Target, subunit F of the V-type ATP synthase from Bacillota: MHMKLITDNRELALGSRLSGIQTREVDEHTDLSEEWNMAVEDTDLGVLYLSKHVAEALQEEIDTFRAKHHRPIVVVLPEQKEN

Starting nanobody, numbered sequentially along its chain: QVQLVESGGGLVQAGDSLRLSCAASGRTFRSRNLGWFRQALGKEREFVAVIMPIFDKTYYTDSVKGRFTISRDNAKNTVYLQMNSLKPEDTAVYYCARASGFSVERSRSPSGADYWGQGTQVTVSS

This is the structural model for those sequences.
Amino acid sequence: MHMKLITDNRELALGSRLSGIQTREVDEHTDLSEEWNMAVEDTDLGVLYLSKHVAEALQEEIDTFRAKHHRPIVVVLPEQKEN
Amino acid sequence: QVQLVESGGGLVQAGDSLRLSCAASGRTFRSRNLGWFRQALGKEREFVAVIMPIFDKTYYTDSVKGRFTISRDNAKNTVYLQMNSLKPEDTAVYYCARASGFSVERSRSPSGADYWGQGTQVTVSS
């Protein structure tokens, strides 16, 4: 079982990669629906971490998915501050 | 279910200003990309402007840069298009749209919208 992070926050992405978490850093050119579909279709994925803004954007997908599936566990991270 | 309702269109003279509003209903407004497209008689629907809240960015088609400003009020679930220095070529039906995804490429394409308003007519006479 693997863990994955999808985030718009560069500092969080760097920290997660240093911790060995597979990380997708997204920006305004990223097809976020495609990234979501690839993540939830990965049968080896146990936990999917999303930063707050990414989770808000995907809320409909998350709600629909949770109603039908138990894995991956979708965890929304708290808002990160840039220093 | 998302509904988009445009208002603020009308008949104006060249050089005038007009402010369009797009009231969005539904749960997922704050982080979604919303924008404006327009369709002139006999033409295809074309991109005008989009506001992308997650990346804190706005994009405009070249012909409206410096004249049009897109903005949003999260408390009212409303997106605005302030149109200044209107020209006859701005005459069109203006549509509010919500992008089906997050990329600027998808948000600028009519095929990338999953919800449309009914449209509001803007007519600019010379």

All structures here are models, and the effects on binding are computed estimates that have not been tested experimentally.

## Trial 1

Q: What happens when the nanobody takes T to N at position 28, S to R at 31, R to E at 32 and K to R at 57?

A: Predicted binding is reduced, and the starting design remains the parent. The mutant cannot be placed reliably on the target. In the parent, R32 in CDR1 forms a salt bridge with target E60, so glutamate here may bring repulsion, although the other mutations could also contribute.

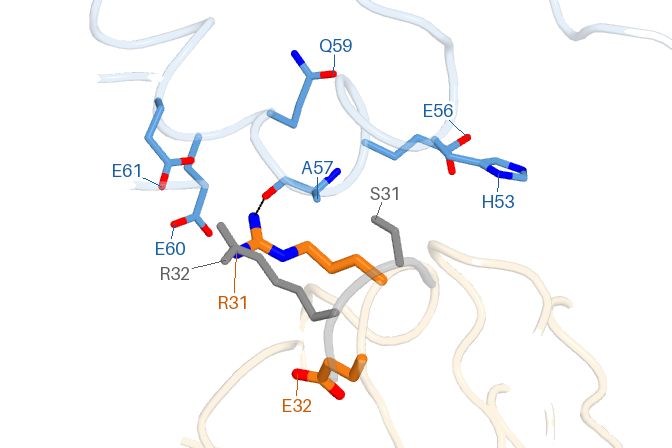
S31R and R32E near target E56, A57 and E60, with old side chains gray, new ones orange and target residues blue. Dashes in these pictures mark polar contacts in a single prediction; the discussion ignores those that don't recur across predictions.

## Trial 2

Q: What about R to F at position 32, I to G at 54, K to S at 57 and F to M at 102?

A: This set comes out behind in the prediction and is dropped. Its binding geometry is uncertain. It removes the charges that pair with target E60 and E28, plus the CDR2 side chain resting against target D8 and H53, and any of these losses could matter.

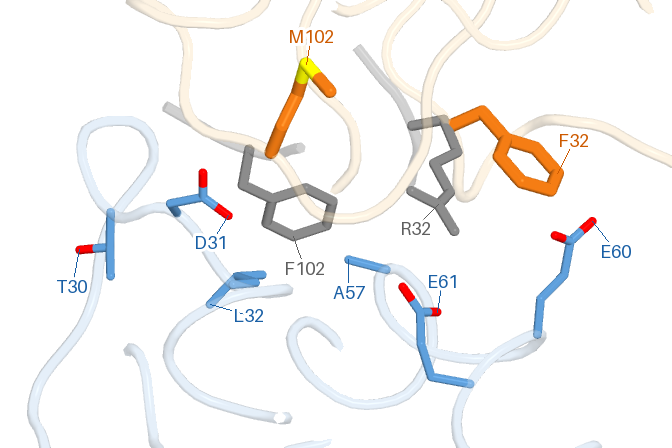
F102M and R32F near target L32, A57 and E60.

## Trial 3

Q: What does I to L at position 54 do alone?

A: Predicted affinity is higher, and this mutant becomes the parent. Leucine keeps the contacts with target D8 and H53 and also reaches V54 on the same helix as H53. It branches farther from the backbone than isoleucine, which probably lets the same hydrophobic bulk fit better.

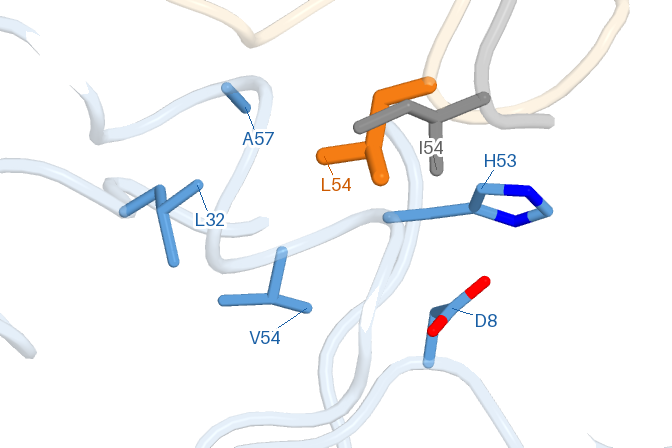
I54L beside target D8, H53 and V54.

## Trial 4

Q: How does Y to R at position 59 fare?

A: Predicted binding is greatly reduced, so tyrosine stays. Y59 in CDR2 donates a hydrogen bond to target E28. Arginine could in principle pair with that acid, yet the model finds no dependable arrangement for the complex. The rigid ring may position its donor in a way a flexible chain cannot.

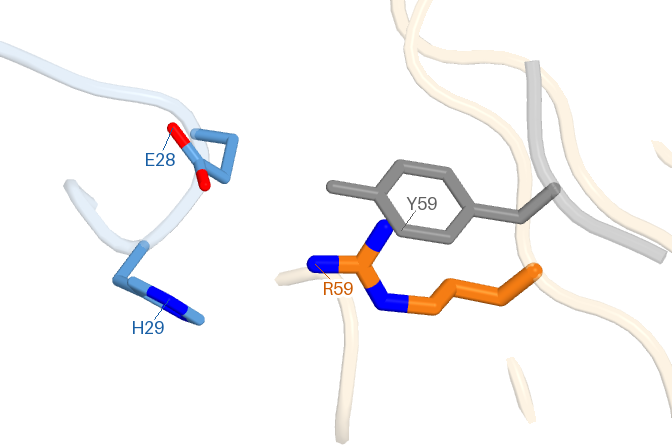
Y59R near target E28 and H29.

## Trial 5

Q: What follows from R to L at position 27, T to D at 28, L to F at 54 and S to T at 103?

A: The modelled interface deteriorates sharply, and the parent is kept. With no trustworthy placement, the cause is a guess. Aspartate puts a negative charge where T28 touches target E60, and phenylalanine may be too bulky for the spot leucine fills.

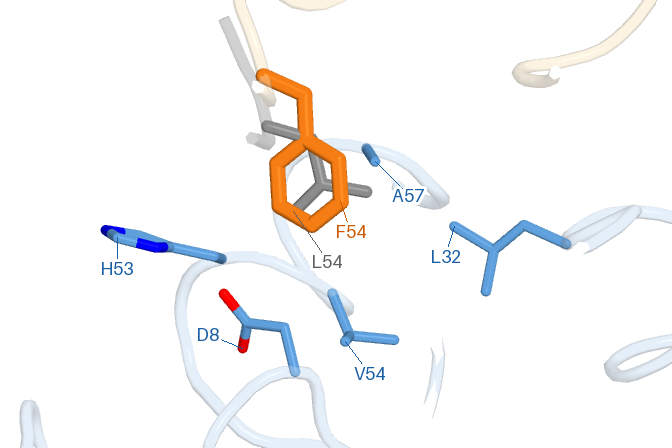
L54F near target D8, H53 and V54.

## Trial 6

Q: And M to H at position 52, L to R at 54, K to N at 57 and S to N at 103?

A: These fall far behind in the prediction and are discarded. How the mutant would dock is unclear. A charged group replaces the leucine lying against target H53 and V54, while asparagine cannot keep the salt bridge from K57 to target E28.

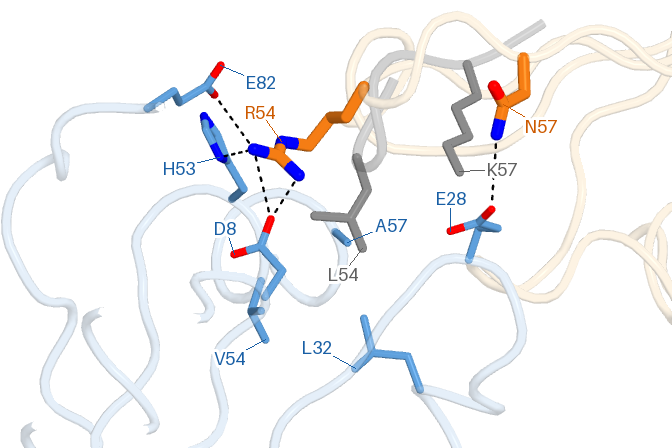
L54R and K57N near target E28, H53 and V54.

## Trial 7

Q: What is the effect of R to Q at position 27, R to L at 32, K to H at 57 and F to K at 102?

A: Predicted affinity is much lower, leaving the parent in place. No convincing complex emerges. Possible causes include losing the salt bridges from R32 to target E60 and E61, and putting lysine where F102 in CDR3 meets the nonpolar target residues L32 and A57.

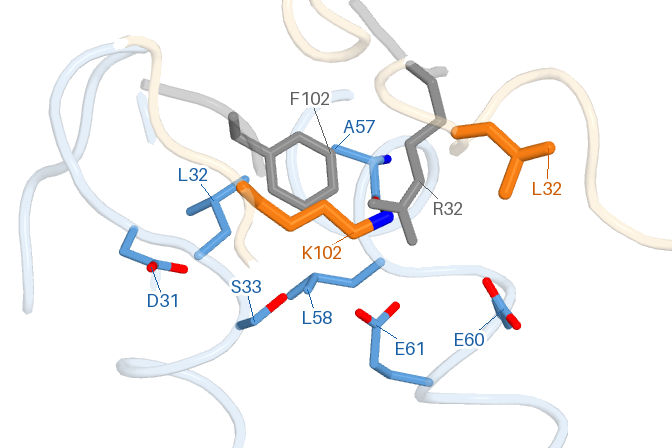
F102K and R32L near target L32, A57, E60 and E61.

## Trial 8

Q: How does the design respond to R to K at position 27, S to V at 31, F to M at 102 and V to L at 104?

A: The combination is computed to be unfavorable and is not kept. M102 still touches target L32 and A57, and L104 retains the main-chain hydrogen bond with target E28. However, valine lacks the hydroxyl through which S31 bonds to the backbone of target E56, and binder L54 loses touch with target V54. These small losses may add up.

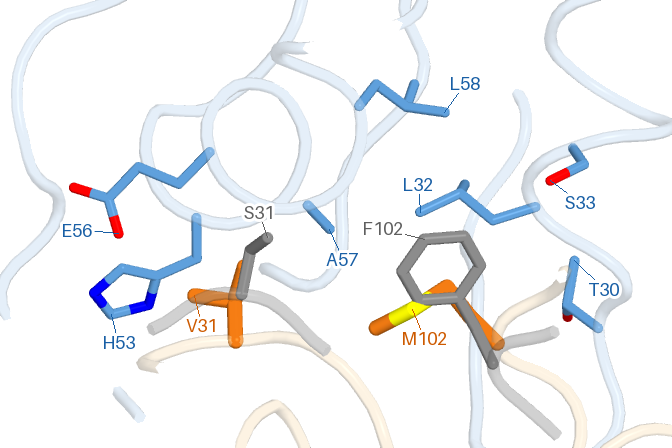
F102M and S31V near target L32, E56 and A57.

## Trial 9

Q: What comes of R to E at position 32, Y to E at 59, F to Y at 102 and V to R at 104?

A: Predicted binding is severely reduced, and the parent stands. The model cannot settle on a docked position. The new glutamates replace partners of target E60, E61 and E28, so repulsion between acids is a plausible contributor.

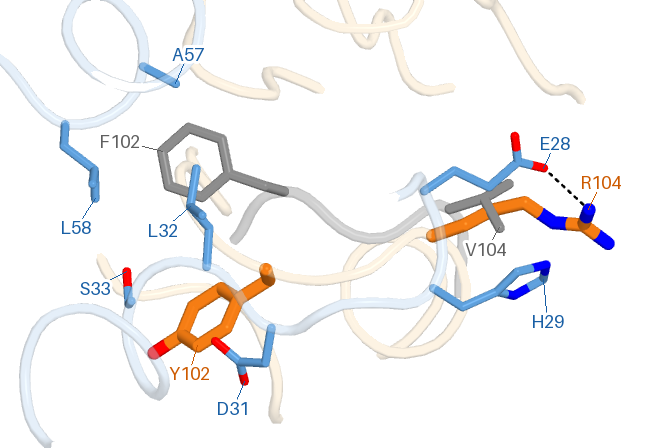
F102Y and V104R near target E28, H29, L32 and A57.

## Trial 10

Q: What about R to K at position 27, S to A at 31 and F to Y at 55?

A: Predicted binding is essentially unchanged, so the parent is retained. Y55 keeps the ring's contacts with target V26, D27 and E28 and adds a hydrogen bond to the D27 backbone. K27 reaches target E60, while A31 gives up the bond to the target E56 backbone. Gains and losses may cancel, or each may matter little.

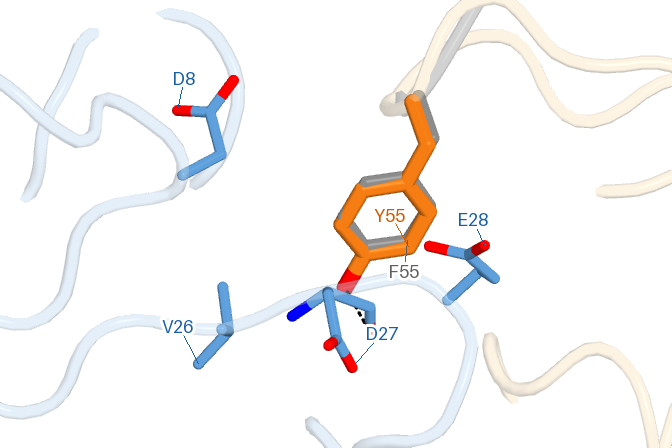
F55Y beside target V26, D27 and E28.

## Trial 11

Q: What happens with S to H at position 31, F to R at 55 and F to G at 102?

A: The modelled interface improves, and all three mutations enter the new parent. In place of a ring lying along target V26 to E28, R55 forms salt bridges with target D8 and E82 and a hydrogen bond to target H53. G102 trades nonpolar packing for a backbone hydrogen bond to target D31, while H31 only grazes the target. Arginine's match to the nearby acids is an appealing explanation, but its share is not isolated.

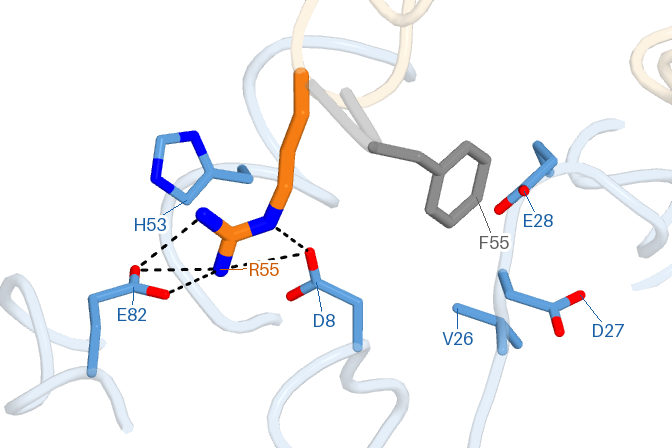
F55R among target D8, D27, H53 and E82.

## Trial 12

Q: How do Y to K at position 59, V to Y at 104 and E to N at 105 perform?

A: Predicted affinity is lower, and none is carried forward. K59 makes a salt bridge with target E28, and Y104 preserves valine's contacts. N105, though, loses the hydrogen bond that E105 makes to target H29. That loss or the missing Y59 ring may outweigh the new charge pair.

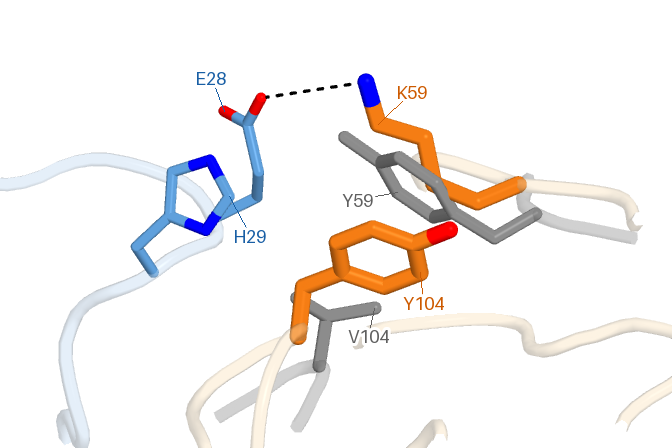
V104Y and Y59K beside target E28 and H29.

## Trial 13

Q: What does G to R at position 102 do by itself?

A: It comes out behind in the prediction, so glycine stays. Arginine keeps the backbone bond to target D31 and adds a salt bridge with target E61 and hydrogen bonds to target S33 and A57, while binder V104 slips off target H29. The contacts do not readily explain the result, though immobilizing and desolvating a long charged chain may cost more than it returns.

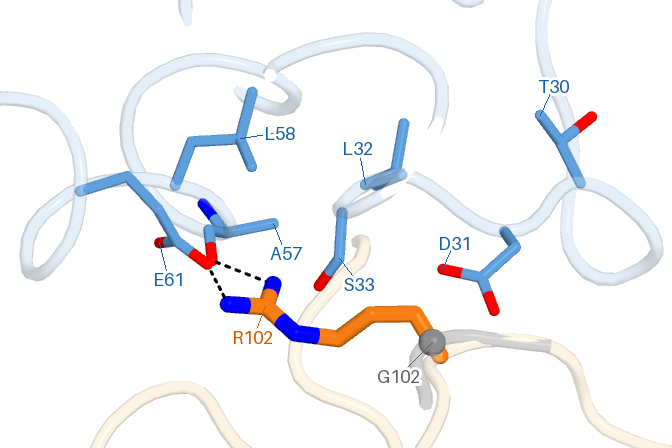
G102R beside target D31, S33, A57 and E61.

## Trial 14

Q: What follows from P to K at position 53, R to L at 55 and K to Y at 57?

A: This CDR2 set is computed to be strongly unfavorable and is dropped. K53 gains a hydrogen bond to the target A57 backbone, but L55 and Y57 offer only packing where their predecessors formed salt bridges with target D8, E82 and E28. Losing these charge pairs probably hurts, and removing proline may also loosen the loop.

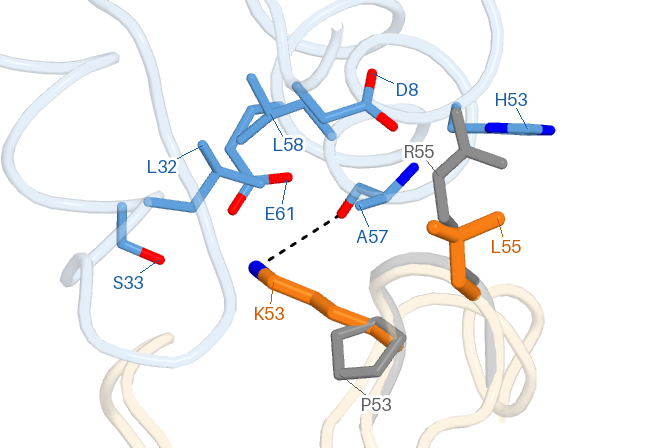
R55L and P53K near target D8, L32, H53 and A57.

## Trial 15

Q: And R to H at position 27, L to Y at 54, Y to T at 59 and E to D at 105?

A: Predicted binding is far weaker, and the parent is unchanged. The resulting placement is too uncertain to read. Tyrosine may crowd the site against target H53 and V54, while the shorter T59 and D105 may fail to reach target E28 and H29.

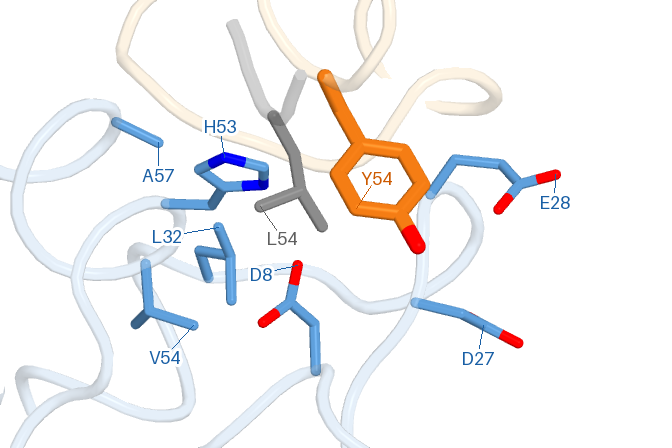
L54Y near target D8, D27, H53 and V54.

## Trial 16

Q: What is the effect of T to G at position 28, H to S at 31, M to G at 52 and V to I at 104?

A: The set comes out ahead in the prediction and becomes the parent. The G28 backbone bonds to target E60, and the restored S31 now hydrogen-bonds to target S33 and E61. Removing M52 sacrifices only a faint contact with target E28, and I104 keeps the main-chain bond to that residue. Smaller side chains may let CDR1 settle against the target, though no single mutation can be credited.

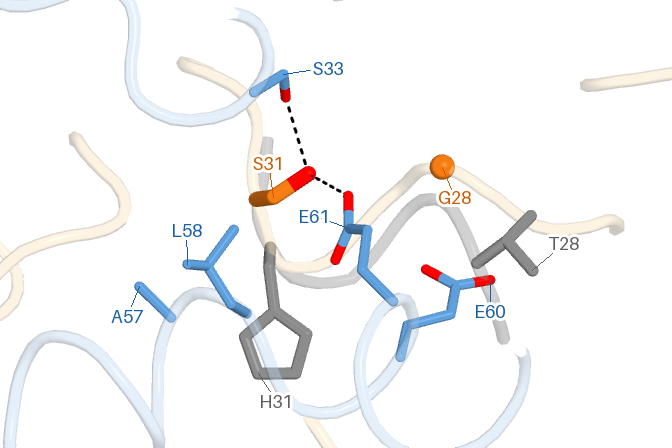
H31S and T28G near target S33, E60 and E61, with the old binder superimposed on the new pose.

## Trial 17

Q: What comes of S to A at position 31, L to W at 54, G to D at 102 and S to R at 103?

A: The modelled interface deteriorates greatly, and the parent is kept. W54 touches more of the target than leucine does, but the nanobody shifts, breaking the links from G28 to target E60 and from R55 to target D8. A31 loses serine's hydrogen bonds, and D102 sits close to the like-charged target D31. Crowding and repulsion are both plausible causes.

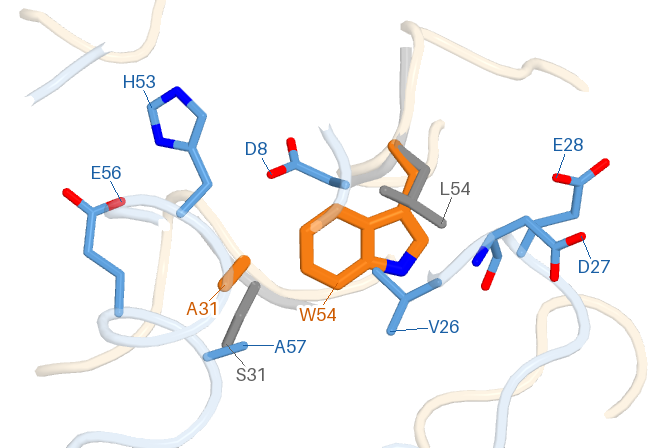
L54W and S31A near target V26, H53, E56 and A57, with the old binder superimposed on the new pose.

## What the target wants

The best design comes from trial 16 and is far ahead of the start in the prediction, with a confidently modelled interface. It carries T to G at position 28, M to G at 52, I to L at 54, F to R at 55, F to G at 102 and V to I at 104.

Final sequence: QVQLVESGGGLVQAGDSLRLSCAASGRGFRSRNLGWFRQALGKEREFVAVIGPLRDKTYYTDSVKGRFTISRDNAKNTVYLQMNSLKPEDTAVYYCARASGGSIERSRSPSGADYWGQGTQVTVSS

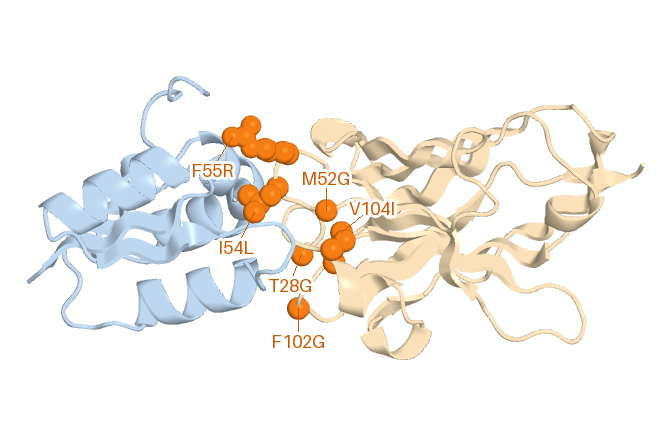
The whole final complex, with the target pale blue, the binder pale orange and side chains that differ from the start as orange spheres.

The predictions favor a nanobody that answers this acidic surface with well-placed hydrogen-bond donors and a compact hydrophobic contact. In CDR2, that means leucine at 54 against target V26, L32, H53 and V54, arginine at 55 toward target D8 and E82, and tyrosine at 59 bonding to target E28.

In CDR3, they favor glycine at 102 and an aliphatic residue at 104, whose backbones bond to target D31 and E28, with S103 and E105 meeting target H29. In CDR1, the small G28 and S31 bond to target E60, E61 and S33, while R27 and R30 bond to the backbone of the same helix that carries E60. Most of these preferences rest on combined mutations, and only those at 54, 59 and 102 have support from single changes.

The predictions disfavor arginine at 59 or 102, so positive charge does not help everywhere. Less certainly, they argue against aromatic bulk at 54, removing the positive charges at 55 and 57, and placing new acids beside the target's own.